Minibinder design against Yersinia pestis 3-hydroxydecanoyl-[acyl-carrier-protein] dehydratase

The starting design is a 67-residue minibinder with no dependable modelled position on its target, the 3-hydroxydecanoyl-[acyl-carrier-protein] dehydratase of Yersinia pestis. Every structure and binding effect described here is a computational prediction, not a measurement.

Target sequence: MVDKRESYTKEDLEASGRGELFGAGGPPLPAGNMLMMDRIVKMIEDGGSHNKGYVEAELDINPDLWFFGCHFIGDPVMPGCLGLDAMWQLVGFYLGWLGGEGKGRALGVGEVKFTGQVLPDAKKVTYRINFKRVIMRKLIMGVADGEVLVDGKVIYTATDLKVGLFKDTNAF

Starting binder sequence: SIDDLSEDELEEKVKKMFKLVRKILKENPDDKELHKKFENGALLAKDDGFYLLYFDDNFDIRVIRLS

Backbone model:
């Protein structure tokens, strides 16, 4: 049984990436540079805008983050796709938090809008995930709407983020 | 629409999608770029078929149709 905490530190999220947070069968978060949040500040079962689950996470921004050094030289900006991936990471994390087993796979997204950017002088990115559907049977899958904020301003929205957990995916 | 599907219908659609992906990768064992795209991308199950969404070397989103 997963210990369902209301928040997680960076160390906890790094443990998830090593398979050490939700047990051997739980879905790991990405490790290293692909882990796109520093903490989870809120986990609410059956919360959020649809009463189906809510996750809020944060990434501290500073000019030394790896993607500013390469995207792009002389024109640093956080790639929008990393924000989208962070939202999928959190959908998978919630399924593991509910006790789901398997490896996470992004299964889709509906409409995605990018209306702002994250520059090196920003302080914090916030991710908000509002679940609309959670299936915890033979099929383990979550459907959620997500937002990415920089310093309190919404800059990305995504509808129908879909993630499933699969025990026997075999490497693609 | 996919949003209207039952759990059983969703499970069957996902099984079809993975079967297609495995077939594509088996038929292209030496295409390293294709395998990388599937490893780093997201699989989309839409009403009209299956798609691969992947991030290119410039972190731009690209979409290709699988079926």
């Amino acid at each position: 049984m997963v210990d369902k905490r209301e928040s997680y530190t960076k160390e906890d999220l790094e443990a998830s990436g090593r398979g050490e947070l939700f047990g051997a069968g739980g879905p790991p978060l990405p490790a290293g540079n692909m882990l796109m949040m520093d903490r989870i500040v809120k986990m609410i079962e059956d919360g959020g805008s649809h009463n189906k689950g809510y996750v809020e996470a944060e990434l501290d921004i500073n000019p030394d983050l790896w993607f500013f050094g390469c995207h792009f030289i002389g024109d640093p900006v956080m790639p929008g796709c990393l924000g989208l991936d962070a939202m999928w990471q959190l959908v998978g994390f919630y399924l593991g938090w509910l006790g789901g087993e398997g490896k996470g796979r992004a299964l889709g997204v509906g409409e995605v809008k990018f209306t702002g950017q994250v520059l090196p002088d920003a302080k914090k990115v916030t991710y908000r995930i509002n679940f609309k559907r959670v299936i915890m049977r033979k099929l383990i899958m979550g459907v959620a709407d997500g937002e990415v904020l920089v310093d309190g301003k919404v800059i990305y929205t995504a509808t129908d983020l879909k993630v499933g957990l699969f025990k026997d995916t075999n490497a693609f | 629409s996919i949003d209207d599907l039952s759990e059983d219908e969703l499970e069957e659609k996902v099984k079809k999608m993975f079967k297609l992906v495995r077939k594509i990768l088996k038929e292209n064992p030496d295409d390293k770029e294709l395998h990388k795209k599937f490893e780093n991308g997201a699989l989309l199950a839409k009403d009209d078929g299956f798609y691969l969404l992947y991030f290119d070397d410039n972190f731009d989103i690209r979409v290709i149709r699988l079926s």

Mutations are always in the binder. Each mutant is made from and compared with the reference, the best design so far, which is initially the starting design.

Put simply, Asp3Thr/Glu7Val/Phe59Thr is predicted to make this binder stick about as well as before. Contacts do appear: Val7 lies against target Ile135 and Arg137, and Thr59 hydrogen-bonds to target His71 while touching Pro79 and Cys81. Thr3 only grazes the target. These contacts bring no clear gain, and the reference stays.

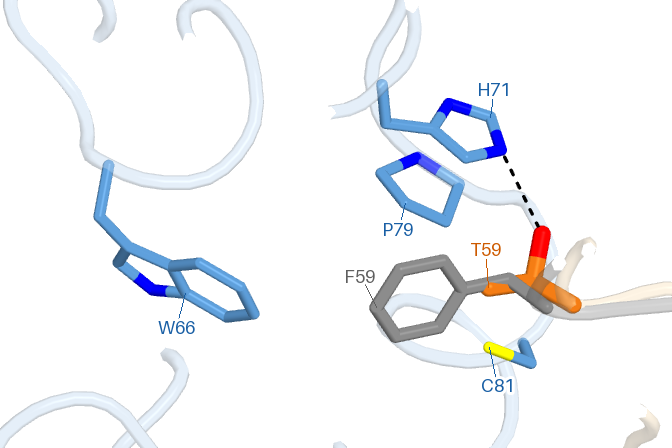
Phe59Thr near target Trp66, His71, Pro79 and Cys81, with the old side chain gray, the new one orange and target residues blue. Dashes in these pictures mark polar contacts in a single prediction; the text goes by what most predictions agree on, which may be fewer bonds.

With Glu7Asp/Leu43Lys/Asp60Asn present, the binder's predicted hold loosens. The mutations shorten one acid, neutralize another and put a positive charge in the first strand. Neither design docks reliably, so contacts cannot explain the drop.

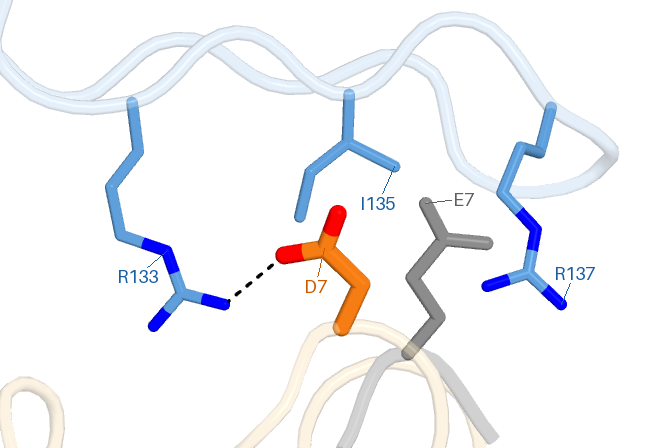
Glu7Asp with target Arg133, Ile135 and Arg137.

Ala42Lys/Ile61Glu makes computed binding little different. Two nonpolar strand residues become charged, and the binder still finds no settled position.

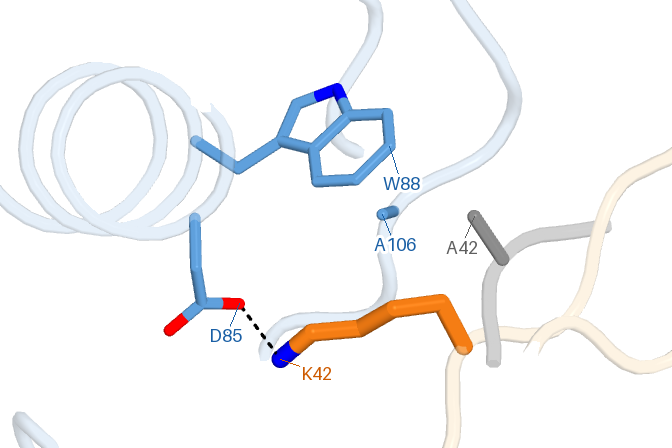
Ala42Lys with target Asp85, Trp88 and Ala106.

Once Phe18Val/Leu53Met/Phe59Leu is in the sequence, predicted affinity is roughly unchanged. Val18 meets target Phe172, Met53 meets target Trp88, and Leu59 rests on target Trp66 and Pro79. These are reasonable nonpolar pairings, but they do not displace the starting design.

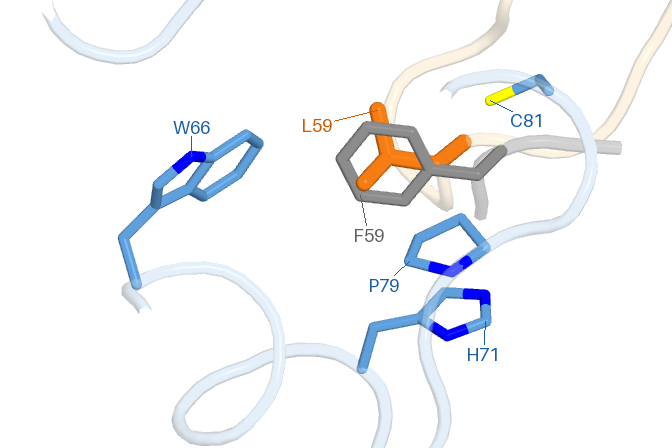
Phe59Leu with target Trp66, His71, Pro79 and Cys81.

Leu43His/Phe59Met greatly strengthens predicted binding. The binder now docks, with His43 making a backbone-to-backbone hydrogen bond to target Ala106, as at the edge of a sheet. Met59 fits against target Trp66, His71, Pro79 and Cys81. Its long, flexible chain may follow this patch better than phenylalanine, threonine or leucine, though the gain cannot be divided between the two mutations. This mutant becomes the reference.

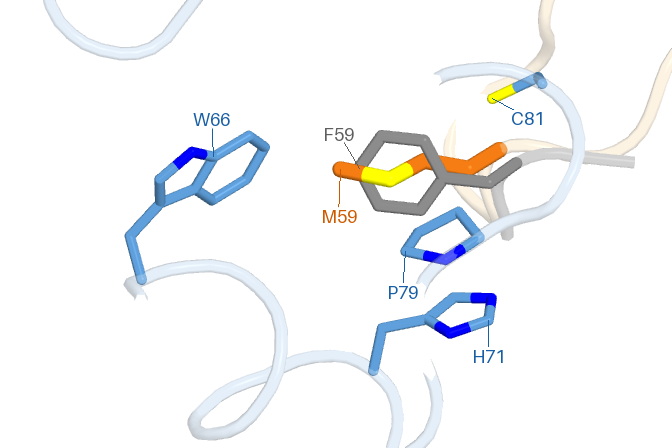
Phe59Met with target Trp66, His71, Pro79 and Cys81.

Glu7Ala/Val14Ala is expected to make the binder stick far less tightly. In the reference, Glu7 forms a salt bridge with target Arg137 and touches Ile135, while Val14 sits against target Phe166 and Phe172. Alanine removes the charge at one site and bulk at the other, plausibly loosening the first helix. The docking becomes unreliable.

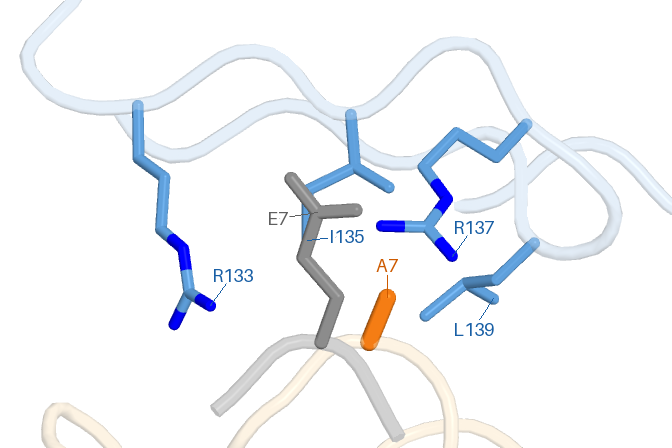
Glu7Ala with target Arg133, Ile135, Arg137 and Leu139.

When Lys46Arg/Phe55Tyr is present, the modelled hold loosens sharply and the binder has no clear placement. Lys46 only brushes target Val109 in the reference, whereas Phe55 rests on target Cys81. The added hydroxyl may be hard to accommodate there, but the bulkier arginine could also be responsible.

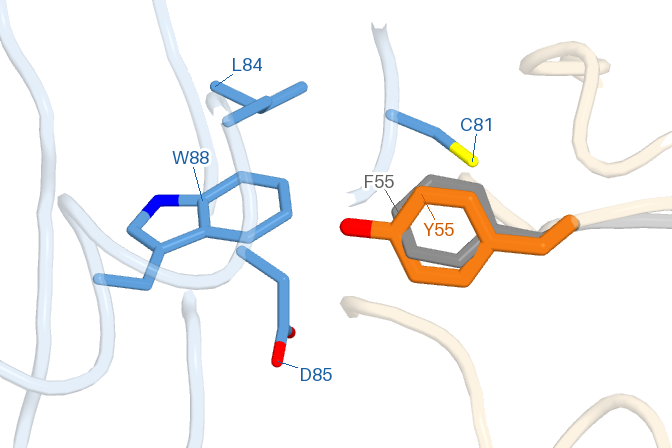
Phe55Tyr with target Cys81, Leu84, Asp85 and Trp88.

Leu5Val/Phe18Asn makes predicted binding much weaker, with no stable docking. Leu5 hydrogen-bonds to target Arg133 through its backbone, which valine could also do in principle. The likelier cost is at Phe18, whose ring lies against target Phe166, Thr169 and Phe172. Small, polar asparagine is a poor match for that aromatic surface.

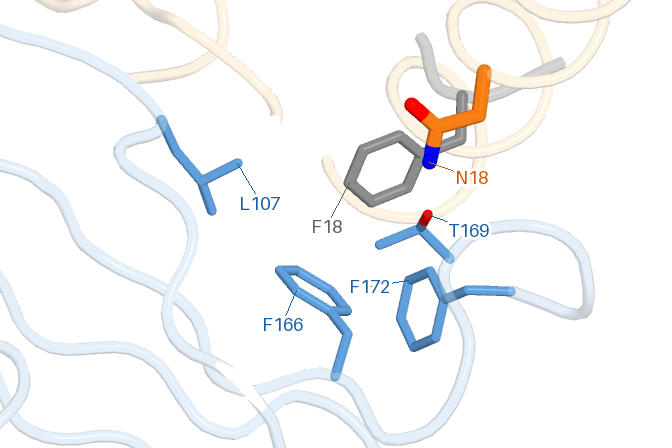
Phe18Asn, overlaid on the reference pose, with target Leu107, Phe166, Thr169 and Phe172.

With Val14Asp/Leu44Ile in the sequence, computed affinity is far lower and the placement uncertain. Aspartate would put a charge against target Phe166 and Phe172, where valine offers a nonpolar surface. Isoleucine branches closer to the backbone than Leu44 and may fit differently over target Gly108. Either could upset the interface.

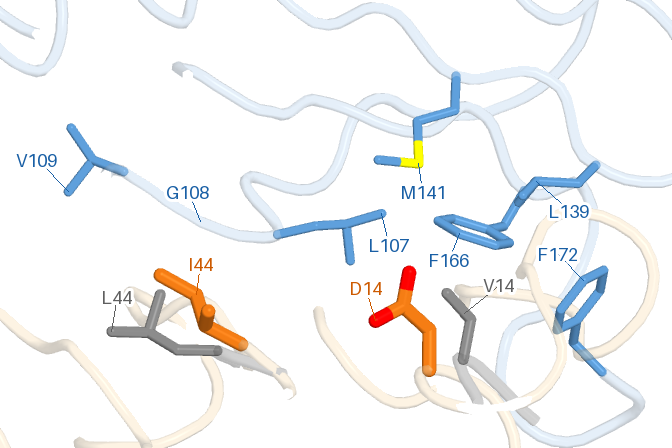
Val14Asp/Leu44Ile, overlaid on the reference pose, with target Leu107, Gly108, Val109, Leu139, Met141, Phe166 and Phe172.

Phe18Leu/Ile64Val greatly weakens predicted binding, and the defined pose is lost. Ile64 has no consistent target contact, which points toward the loss of the Phe18 ring from target Phe166 and Phe172. Being hydrophobic may not be enough here, although an effect of Val64 on the binder's fold remains possible.

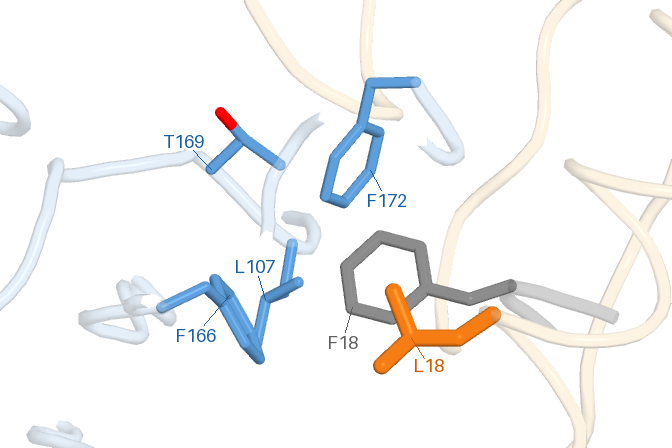
Phe18Leu with target Leu107, Phe166, Thr169 and Phe172.

Leu5Trp/Glu11Gln/Ala42Arg is predicted to make the binder stick less tightly. Trp5 keeps the backbone bond to target Arg133. Arg42 retains alanine's contacts with target Trp88 and Ala106 and adds a salt bridge to Asp85, and a few contacts form elsewhere. However, Gln11 eases away from target Lys138 and Leu139, Asp8 loses its salt bridge to target Arg137, and Val14 and Lys15 leave target Phe172. The losses along the helix appear to outweigh the gains.

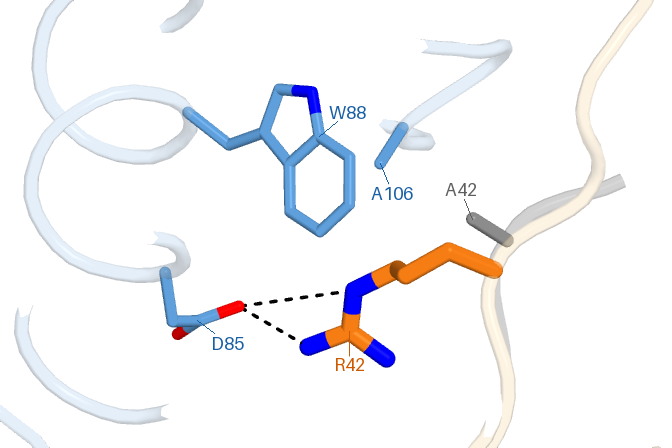
Ala42Arg with target Asp85, Trp88 and Ala106.

Provided Asp8Glu/Phe18Ser/Leu44Tyr is present, the expected hold is far looser, with no trustworthy pose. The mutations lengthen the acid that pairs with target Arg137, remove the ring beside target Phe166 and Phe172, and place a larger residue over target Gly108. Losing Phe18 is a plausible cause, but all three alter existing contacts.

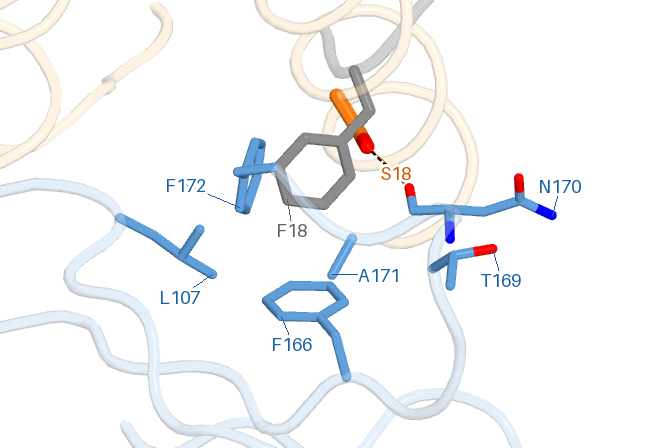
Phe18Ser with target Leu107, Phe166, Thr169, Asn170, Ala171 and Phe172.

Phe18Leu/Met59Asp/Arg62Asn makes computed binding much weaker, and the docking is again unresolved. Arg62 has no regular target partner. Besides removing the Phe18 ring, this mutant trades the methionine against target Trp66, His71, Pro79 and Cys81 for a short, charged side chain, probably disturbing two patches at once.

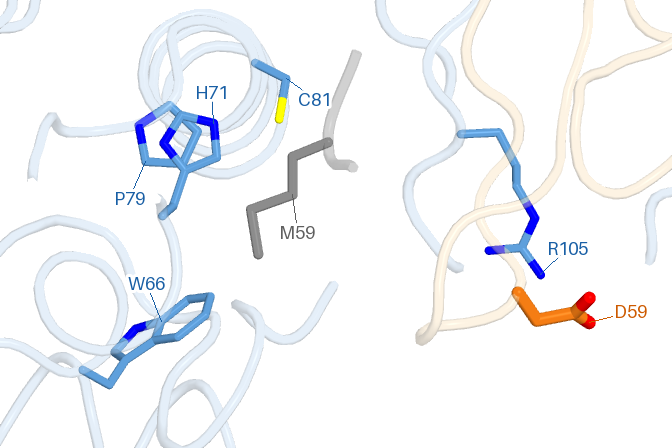
Met59Asp, overlaid on the reference pose, with target Trp66, His71, Pro79, Cys81 and Arg105.

Once Ser6Gln/Val14Ile is in the sequence, predicted affinity is much lower and no firm pose remains. Ser6 only skims target Arg133, and isoleucine adds just one carbon beside target Phe166 and Phe172. The contacts do not readily explain so large a drop. Taken with the alanine and aspartate mutants, it may indicate a close fit around Val14.

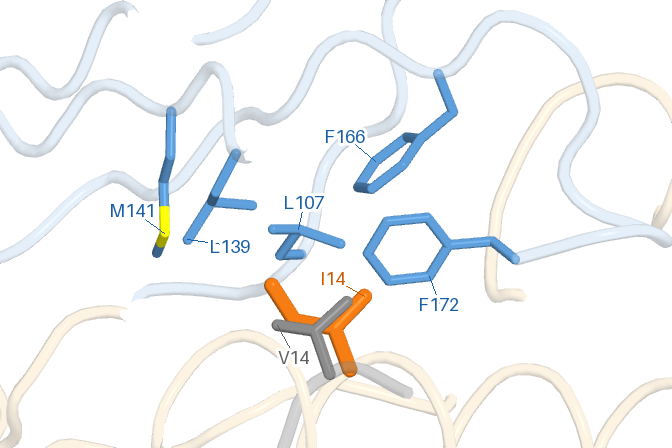
Val14Ile with target Leu107, Leu139, Met141, Phe166 and Phe172.

Ile2Phe/Ala45Met strengthens predicted binding. Ile2 has no lasting target contact, but Phe2 reaches target Met141 and Lys162. Where Ala45 hardly meets target Leu107, Met45 both leans on it and forms a backbone-to-backbone hydrogen bond with it. Asn58 also gains a backbone bond to target His71 and Met59 reaches target Leu82, though the Asp8 salt bridge is lost. The larger side chains probably cover surface that was going unused. This mutant becomes the reference.

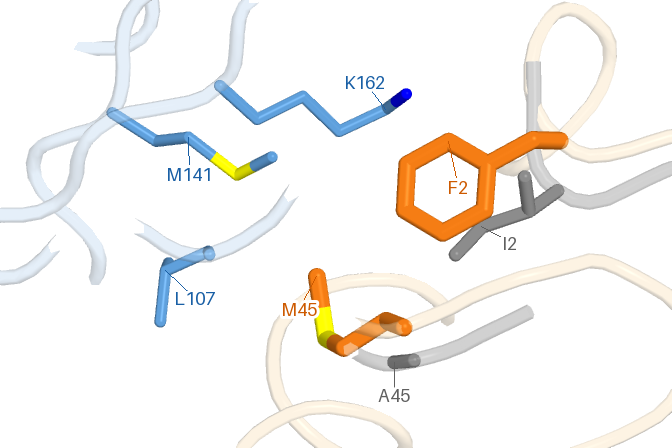
Ile2Phe/Ala45Met with target Leu107, Met141 and Lys162.

Glu7Asp/Met17Leu/Asp60Asn is predicted to make the binder stick more tightly. Glu7 pairs only with target Arg137, whereas the shorter Asp7 bridges both Arg133 and Arg137 and stays against Ile135. Asp8 regains its bridge to target Arg137 and Phe18 reaches target Leu107, while Phe2 leaves target Met141. Leu17, like the methionine, only brushes target Leu107, and position 60 still has no steady partner, so the added charge pairing is the likeliest explanation. Glu7Asp and Asp60Asn also appear in the weaker Leu43Lys mutant, suggesting that their value depends on the surrounding sequence. This mutant becomes the reference.

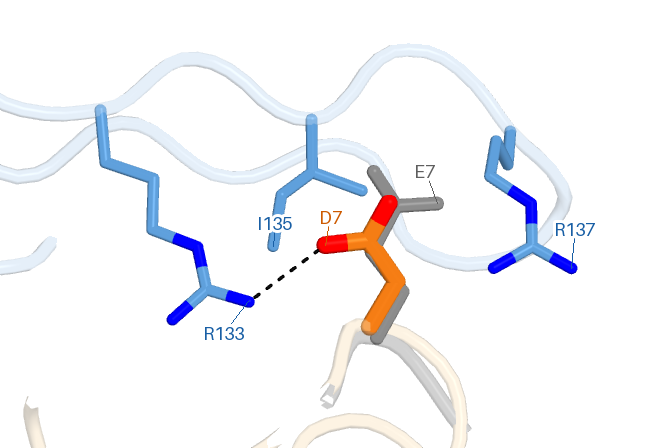
Glu7Asp with target Arg133, Ile135 and Arg137.

That reference is the best design overall, with a confidently modelled interface and far better predicted binding than the start. It carries Ile2Phe/Glu7Asp/Met17Leu/Leu43His/Ala45Met/Phe59Met/Asp60Asn.

Final binder sequence: SFDDLSDDELEEKVKKLFKLVRKILKENPDDKELHKKFENGAHLMKDDGFYLLYFDDNMNIRVIRLS

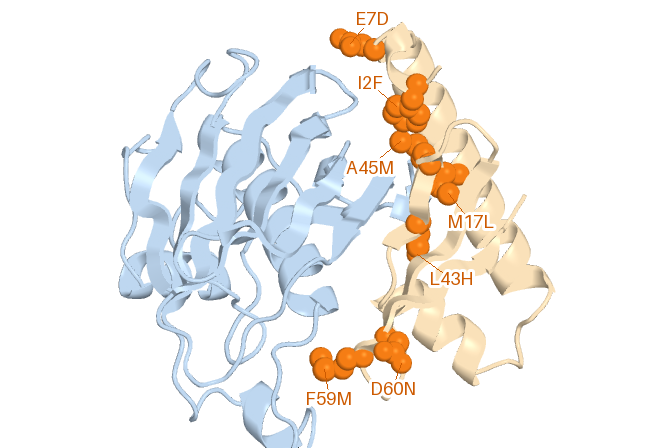
The whole final complex, with the target pale blue, the binder pale orange and side chains that differ from the start as orange spheres.

For this target, the predictions favor a helix with acidic residues at binder positions 7 and 8, facing target Arg133 and Arg137, and with Val14 and Phe18 against target Phe166 and Phe172. Arg22 adds hydrogen bonds to the target backbone at Thr169, Asn170 and Phe172, and a ring at binder position 2 rests on target Lys162.

Along the binder's strands, the predictions favor backbone pairing between Met45 and target Leu107, supported by nonpolar side chains: Ala42, Leu44 and Leu53 on target Trp88, Phe55 and Ile61 on target Cys81, and Met59 across target Trp66, His71, Pro79 and Cys81. His43 accompanies the large predicted gain, though it has no steady target contact in the final model.

They weigh against replacing Val14 or Phe18, even conservatively, against charge at binder positions 14 and 59, and against gaining a salt bridge at the expense of helix contacts. Since every mutant combines mutations, these preferences for individual positions remain inferences.